Designing a minibinder against the cobalamin biosynthesis protein CbiX

The surface this binder covers on CbiX from Microbacteriaceae is made mostly of loops. They are rich in glycine, serine and alanine, which leaves backbone available for hydrogen bonds. Short stretches of helix add a histidine and valine in one place and a tyrosine and phenylalanine in another.

The target, possibly one domain of the protein: MSARLPALVGISHGTSSPEGRRAVRGLHDAVVTAVAKLHPDATPSVRLGHVDVEQPDVPTTLASLEPDQPAVVVPLLLSAGYHVYVDLTEAVEAETERTARPVVLAGALGPDDRLTTVLLRRLREAGLGDDDRIVLAVAGSSDRRAVDDCRDMAARLAVASARDVSLGFLAAAEPRLPAAVAAASHERRGSGGGRVIVANYLLAPGYFDDLARAAGADVTARPLLVPGEAAPPELVAVVLDRYDAASGNLA

The 90-residue starting binder: SKYLPGFDGEAGASIFETAMALLKKYQKGDMEAKEKLKKLVEKNGLKRIAEIAIELGTEERIEELKSFLKENFNADEAEKYFEEAKRILQ

The predicted pose of the binder on its target:
Amino acid sequence: MSARLPALVGISHGTSSPEGRRAVRGLHDAVVTAVAKLHPDATPSVRLGHVDVEQPDVPTTLASLEPDQPAVVVPLLLSAGYHVYVDLTEAVEAETERTARPVVLAGALGPDDRLTTVLLRRLREAGLGDDDRIVLAVAGSSDRRAVDDCRDMAARLAVASARDVSLGFLAAAEPRLPAAVAAASHERRGSGGGRVIVANYLLAPGYFDDLARAAGADVTARPLLVPGEAAPPELVAVVLDRYDAASGNLA
Amino acid sequence: SKYLPGFDGEAGASIFETAMALLKKYQKGDMEAKEKLKKLVEKNGLKRIAEIAIELGTEERIEELKSFLKENFNADEAEKYFEEAKRILQ
Repeated sequence: MSARLPALVGISHGTSSPEGRRAVRGLHDAVVTAVAKLHPDATPSVRLGHVDVEQPDVPTTLASLEPDQPAVVVPLLLSAGYHVYVDLTEAVEAETERTARPVVLAGALGPDDRLTTVLLRRLREAGLGDDDRIVLAVAGSSDRRAVDDCRDMAARLAVASARDVSLGFLAAAEPRLPAAVAAASHERRGSGGGRVIVANYLLAPGYFDDLARAAGADVTARPLLVPGEAAPPELVAVVLDRYDAASGNLA
Repeated sequence: SKYLPGFDGEAGASIFETAMALLKKYQKGDMEAKEKLKKLVEKNGLKRIAEIAIELGTEERIEELKSFLKENFNADEAEKYFEEAKRILQ
């Protein structure tokens, strides 16, 4: 008998935004489809749970799995800040203690060039022109590792877009997005300069997406997930890679 | 540094958005929203909620949430956590 593949347990932070909920559900549904296609003879369970705000929560999600099935928890987060990392680690440890079920926590989705590909697609959909300046909007965090991951994403986008990319933080780090947009708008480079476009490094619509759209840029690109549209295959591929990478730690 | 140590970007934003939505429903008479808001605060802790509110809120929204927390939890601790968070951010 071959070993059963571990369940893929996608965990979002949770949101009260109906659009955000739809977007994350769309990603989950795309992952379900992709997993079934990759493993048609022995398809692992795929679940969606939430740290907070929404149901099911992480313990309830893990309890829904078949008895003794190993699990990989994949954070559906571009970076895992301190509190989310602590919450998920505690939930994984508690499940292991409760049931002896093997459970591991995968890495966050970013940084990754495939996310850069999606960002550039969103910029092109927003009408990115050759003279436009890009400000990358990022959530911000008190955790330096999460901030460094965002700087890495800005560097990747700069390479892919062949231009400078400034960072603007929505909270907890400097410069704040409105200040970064204002600085980009006031830069004195040649006559007839382009617009300032915000590249929206957020997973889904929600509170920070609303703040990004209010930061004073000429255009704000949509976040990575757009409700009502198919989840980007690049994002699905990243989720699967985090699952695969963490699966090795179950051994 | 002038960052609130417990703040966690997207997580904090989701908690704040939810807290304020529940508070608005409570202000319109929804008692189920009141109980949901209390549970959200209990799960995350009064100190963390105060820090999130100071990081993200306008003065008006901060005062509305602080008033609710003082009525429903330890009022002295709520006041202390908000004042401490304000002092850190200046």

All structures and outcomes here are computed predictions of the interface, not laboratory measurements. Each variant is built on the best design so far, called the parent, and compared with it.

We begin with A13S, in the binder's first helix, where the alanine rests against the target's Tyr207 and Phe208. The replacement likely leaves binding neither tighter nor looser than the parent's. Serine keeps both contacts, suggesting that a small hydroxyl is tolerated here. New hydrogen bonds appear from the backbone of binder Gly6 and Phe7 to target Ser142 and Ser141, but the parent stays.

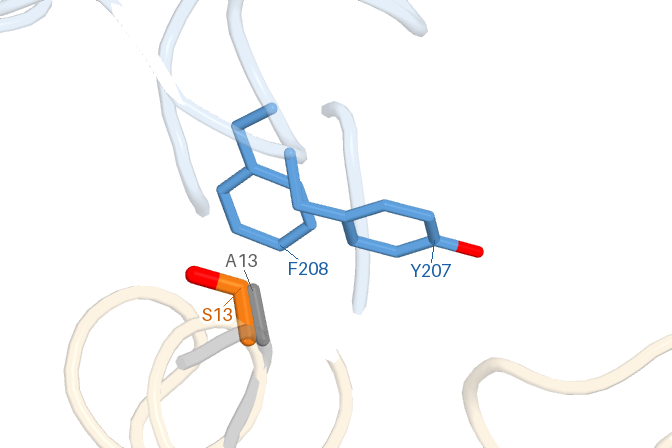
A13S beside target Tyr207 and Phe208, with the old side chain gray, the new one orange and target residues blue. These views use one predicted model apiece and draw its polar contacts as dashes; the text follows the consensus of the predictions, so the two can differ.

The next variant combines L56D and R61G. Leu56, in helix 3, lies against target Tyr207 and Phe208 and hydrogen-bonds to Tyr207 through its backbone, while Arg61, in helix 4, only grazes Tyr207. This sequence is predicted to bind far more loosely, and it is dropped. No reliable binding position emerges. A carboxylate against aromatic rings could be costly, but so could a flexible glycine within a helix.

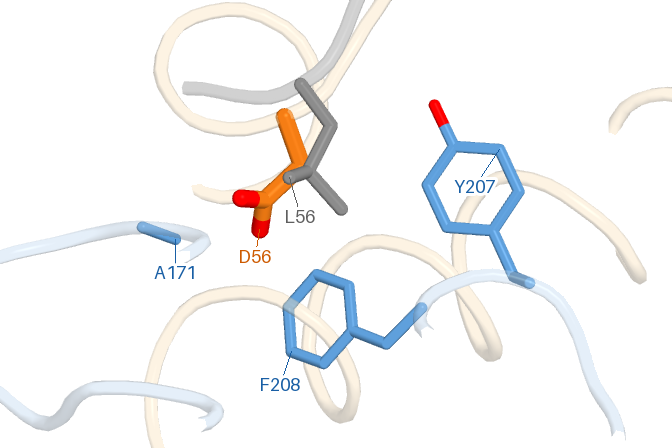
L56D laid onto the parent's pose, with target Ala171, Tyr207 and Phe208.

Y3V comes next, together with A13S. Tyr3, in the binder's N-terminal loop, contacts target Ala172 and Ala173, and Ala13 meets the aromatic pair. With the parent as baseline, the combination raises predicted affinity, and it becomes the new parent. Val3 sits against target Ser142 and Ala172, Ser13 leans on Phe208, and the hydrogen bonds from binder Gly6 and Phe7 reappear. Since A13S alone was neutral, the compact valine probably helps by fitting better between the target's loops, though it may need the serine too.

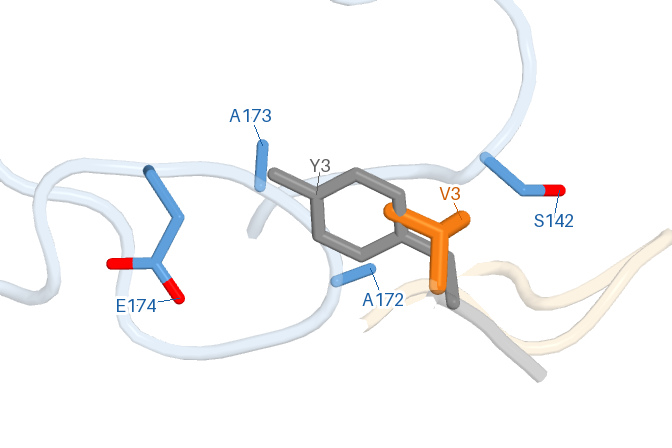
Y3V with target Ser142, Ala172, Ala173 and Glu174.

In the same binder loop, P5H replaces a proline that brushes target Ser142. The binder bearing it is predicted to underperform the parent and is set aside. Histidine makes the same faint contact, so the contacts offer no explanation. Proline's restricted backbone may help hold the loop in shape.

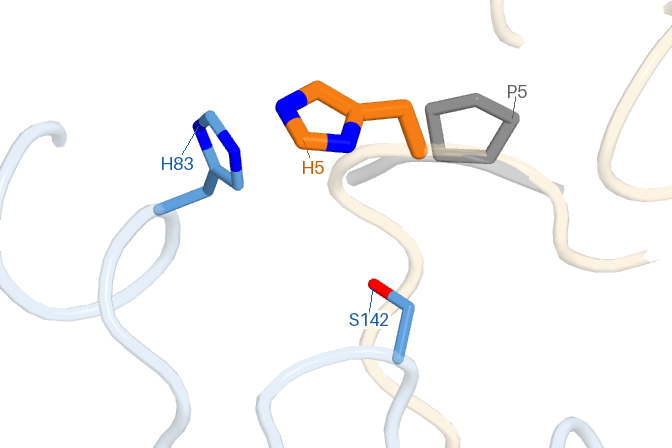
P5H with target His83 and Ser142.

K43W alters helix 2, where the lysine forms a salt bridge with target Asp52 and a hydrogen bond to the backbone of Val51. What follows for predicted binding is severe impairment, so the lysine stays. The binder adopts a different pose, with Trp43 against target Ala155, Arg156 and Val159. Tryptophan cannot supply the positive charge, and losing that anchor plausibly unseats the original arrangement.

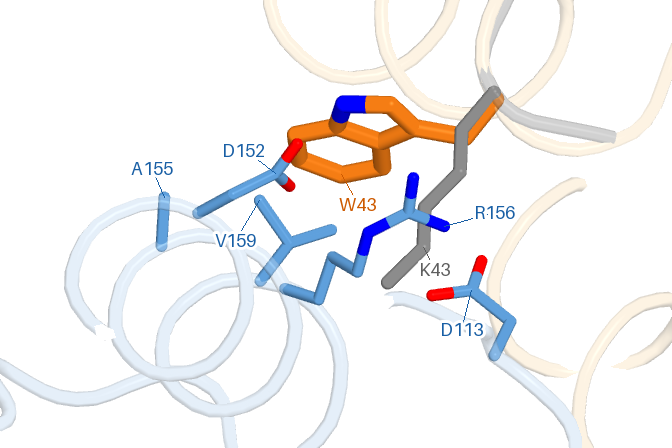
K43W near target Ala155, Arg156 and Val159, with the parent laid onto the new pose.

G6N is paired with N72S. The backbone of Gly6 hydrogen-bonds to target Ser142, and Asn72, in helix 4, has no lasting contact with the target. The modelled interface binds no differently, and the parent is retained. Asn6 keeps the hydrogen bond and also reaches target His83, while Ser72 makes no consistent contact. A bond made by the main chain can evidently survive the addition of a side chain.

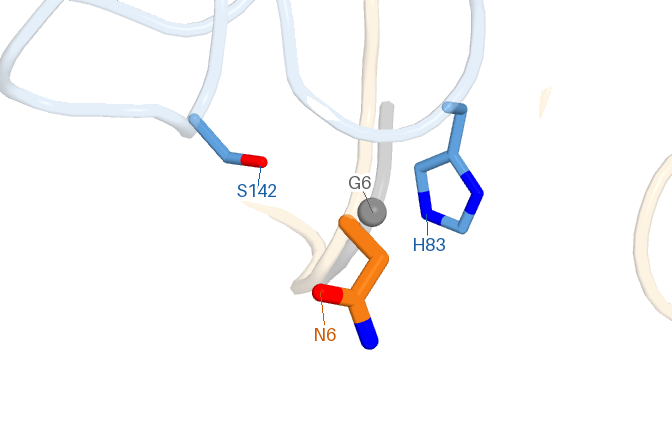
G6N with target His83 and Ser142.

K28A and F82Y change binder helices 1 and 5, at residues that do not steadily touch the target. Together they likely make a tighter binder than the parent, and both are carried forward. Neither new residue engages the target, and binder Phe7 actually loses its contact with Ala172. An effect on the binder's own fold is possible, but the contacts do not account for the gain or divide it between the two.

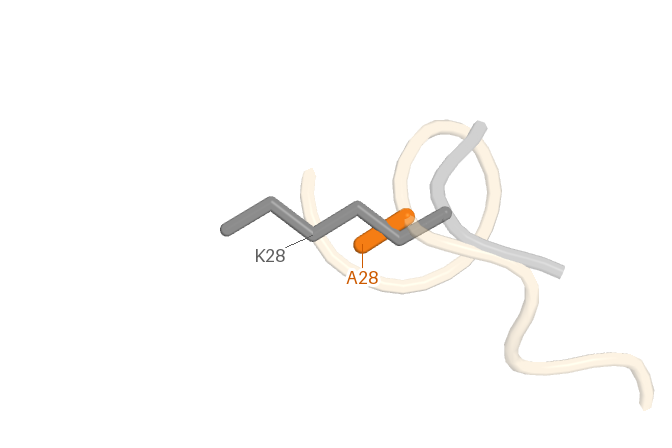
K28A, with no target residue close enough to be drawn.

Back in the N-terminal loop, V3T is combined with D8L. Val3 contacts target Ser142 and Ala172, while Asp8 hydrogen-bonds to the backbone of Gly81 and lies against Val84. This sequence is expected to bind much more loosely and is discarded. The binder can no longer be placed with confidence. Leucine cannot make the aspartate's side-chain hydrogen bond, and threonine puts a hydroxyl where a methyl was, so either could be responsible.

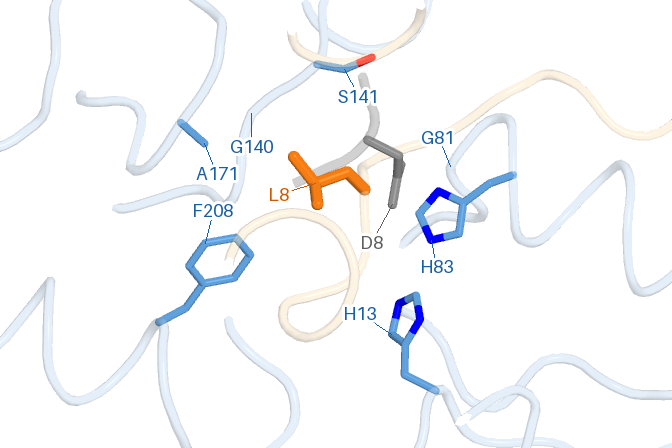
D8L with nearby target residues, including Gly81, His83 and Ser141.

The following variant carries L40H and L56M. Leu40, in helix 2, skims target Asp52 and Val53, and Leu56 contacts Phe208 while its backbone bonds to Tyr207. Against the parent, the pair sharply lowers predicted affinity and is not kept. Yet Met56 preserves the hydrogen bond and touches both rings, and His40 still skims Asp52. Little is visibly lost, so the cause may lie in how these leucines support the binder's own helices.

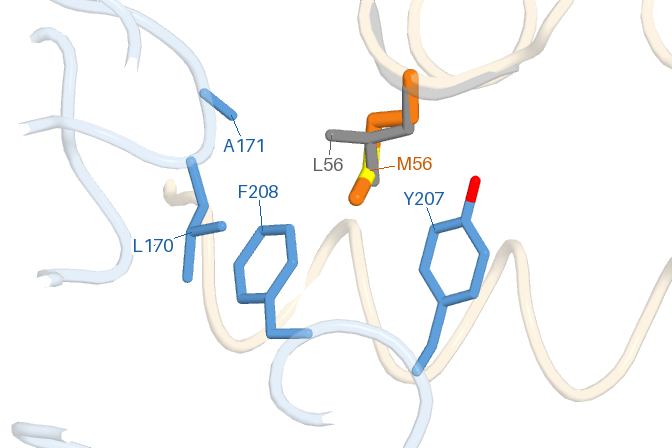
L56M with target Leu170, Ala171, Tyr207 and Phe208.

E10R reverses a charge near the start of helix 1. The glutamate is loosely surrounded by target His13, Leu77, Leu78, Ser79, Ala139, Gly140 and Phe208. The arginine variant is predicted to underperform the parent by a wide margin, so Glu10 remains. No dependable pose is found. Such light contacts can mislead: this enclosed spot probably cannot accommodate the longer side chain, the positive charge, or both.

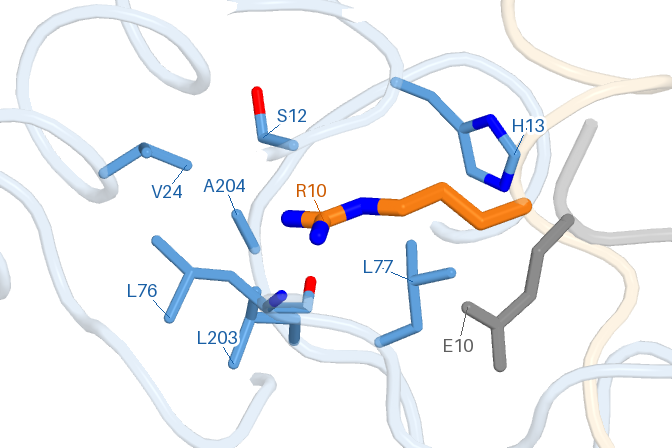
E10R laid onto the parent's pose, with target residues including His13, Leu76 and Leu77.

A11H and E55A come together. Ala11, in helix 1, lightly touches target His13 and Val84. Glu55, in helix 3, contacts Ala171, hydrogen-bonds to the backbone of Ala172 and forms a salt bridge with Arg176. The computed result is a large impairment of binding, and the parent stands. His11 contacts target His13, Val51 and Val84 and bonds to Asp52, but Ala55 loses its hold on the target. Hydrogen bonds from binder Phe7 to Ser141 and from Glu17 to Ser16 also disappear. The missing salt bridge and crowding by histidine are both plausible causes.

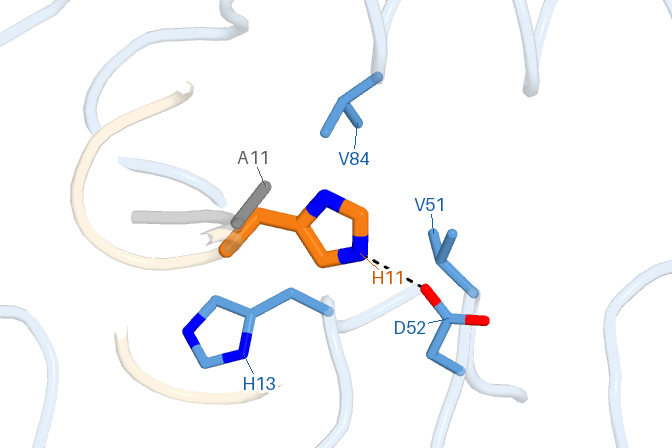
A11H with target His13, Val51, Asp52 and Val84.

Q90S changes the binder's C-terminal residue, which has no persistent target contact. For this variant the interface is predicted to bind about as before, and the parent is unchanged. Serine also stays off the target, as one might expect of a polar exchange at a chain end.

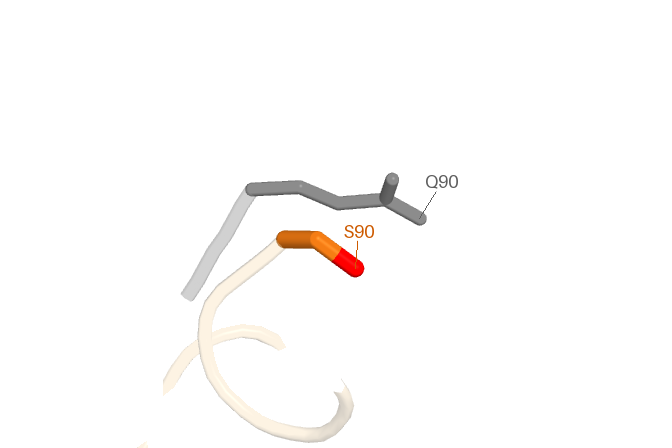
Q90S, with no target residue within drawing range.

P5E and E10F revisit the proline beside target Ser142 and the glutamate enclosed near His13. They likely make a far looser binder than the parent and are rejected. Glu5 still brushes Ser142, and Phe10 lies against His13. Other replacements at each position were unfavorable on their own, so both may contribute. Like arginine, phenylalanine adds bulk and removes the negative charge at position 10.

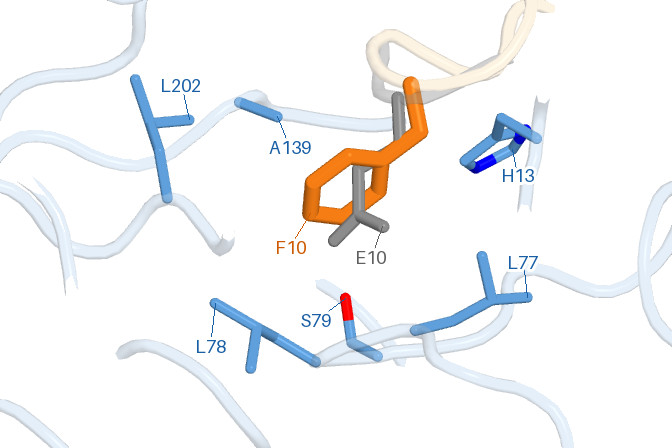
E10F with target His13, Leu77, Leu78, Ser79, Ala139 and Leu202.

R61M replaces the helix 4 arginine that grazes target Tyr207. This sequence is predicted to bind more tightly, and it becomes the parent. Methionine touches the ring just as lightly, while binder Thr18 gains a contact with target Ser16 and Glu17 loses a hydrogen bond to it. An uncharged side chain may suit this aromatic edge, although the contacts do not establish why.

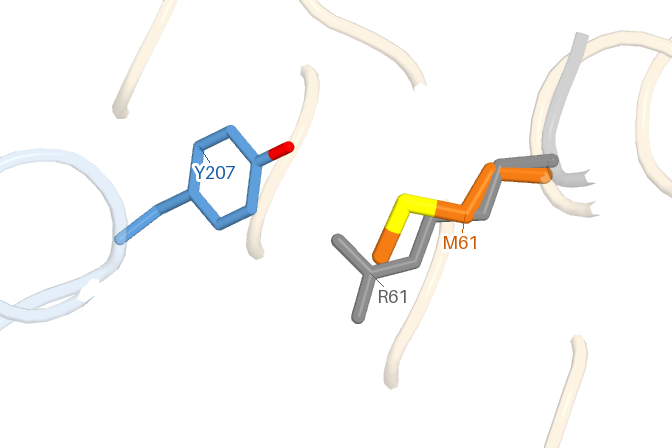
R61M beside target Tyr207.

The best design overall thus carries Y3V, A13S, K28A, R61M and F82Y. It has a confidently modelled interface and is predicted to bind far better than the start.

Its sequence: SKVLPGFDGEAGSSIFETAMALLKKYQAGDMEAKEKLKKLVEKNGLKRIAEIAIELGTEEMIEELKSFLKENFNADEAEKYYEEAKRILQ

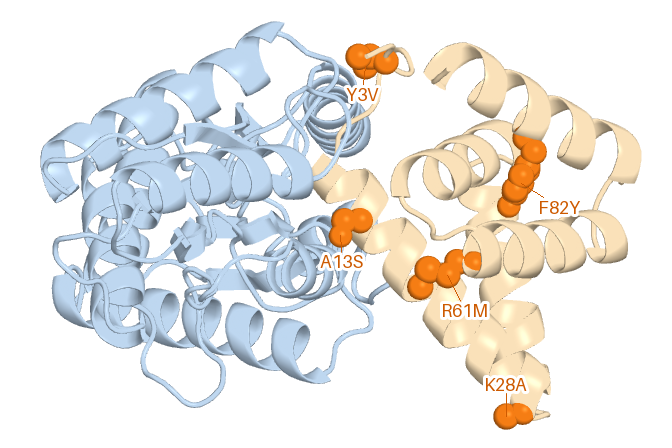
The final complex, with the target pale blue, the binder pale orange and side chains that differ from the start as orange spheres.

For this target, the predictions favor a binder loop whose backbone pairs with the Gly140 to Ser142 segment, as binder Gly6 and Phe7 do along with Gly9 at the start of the helix. A compact valine at position 3, proline at 5 and aspartate at 8 suit that loop. The target's Tyr207 and Phe208 are best covered by a small residue at 13, Phe16, Glu17 and Leu56, with methionine nearby at 61. Binder Ser14, Glu17 and Thr18 supply polar groups beside the target's Gly14 to Ser16 loop. Complementary charges flank the site: binder Lys43, assisted by Asn44, meets Asp52, and Glu55 meets Arg176.

The predictions argue most directly against a bulky aromatic in place of Lys43, arginine in place of Glu10, and histidine in place of Pro5. On weaker evidence from paired replacements, they also discourage removing the acids at 8 and 55, enlarging Ala11, or exchanging the leucines at 40 and 56.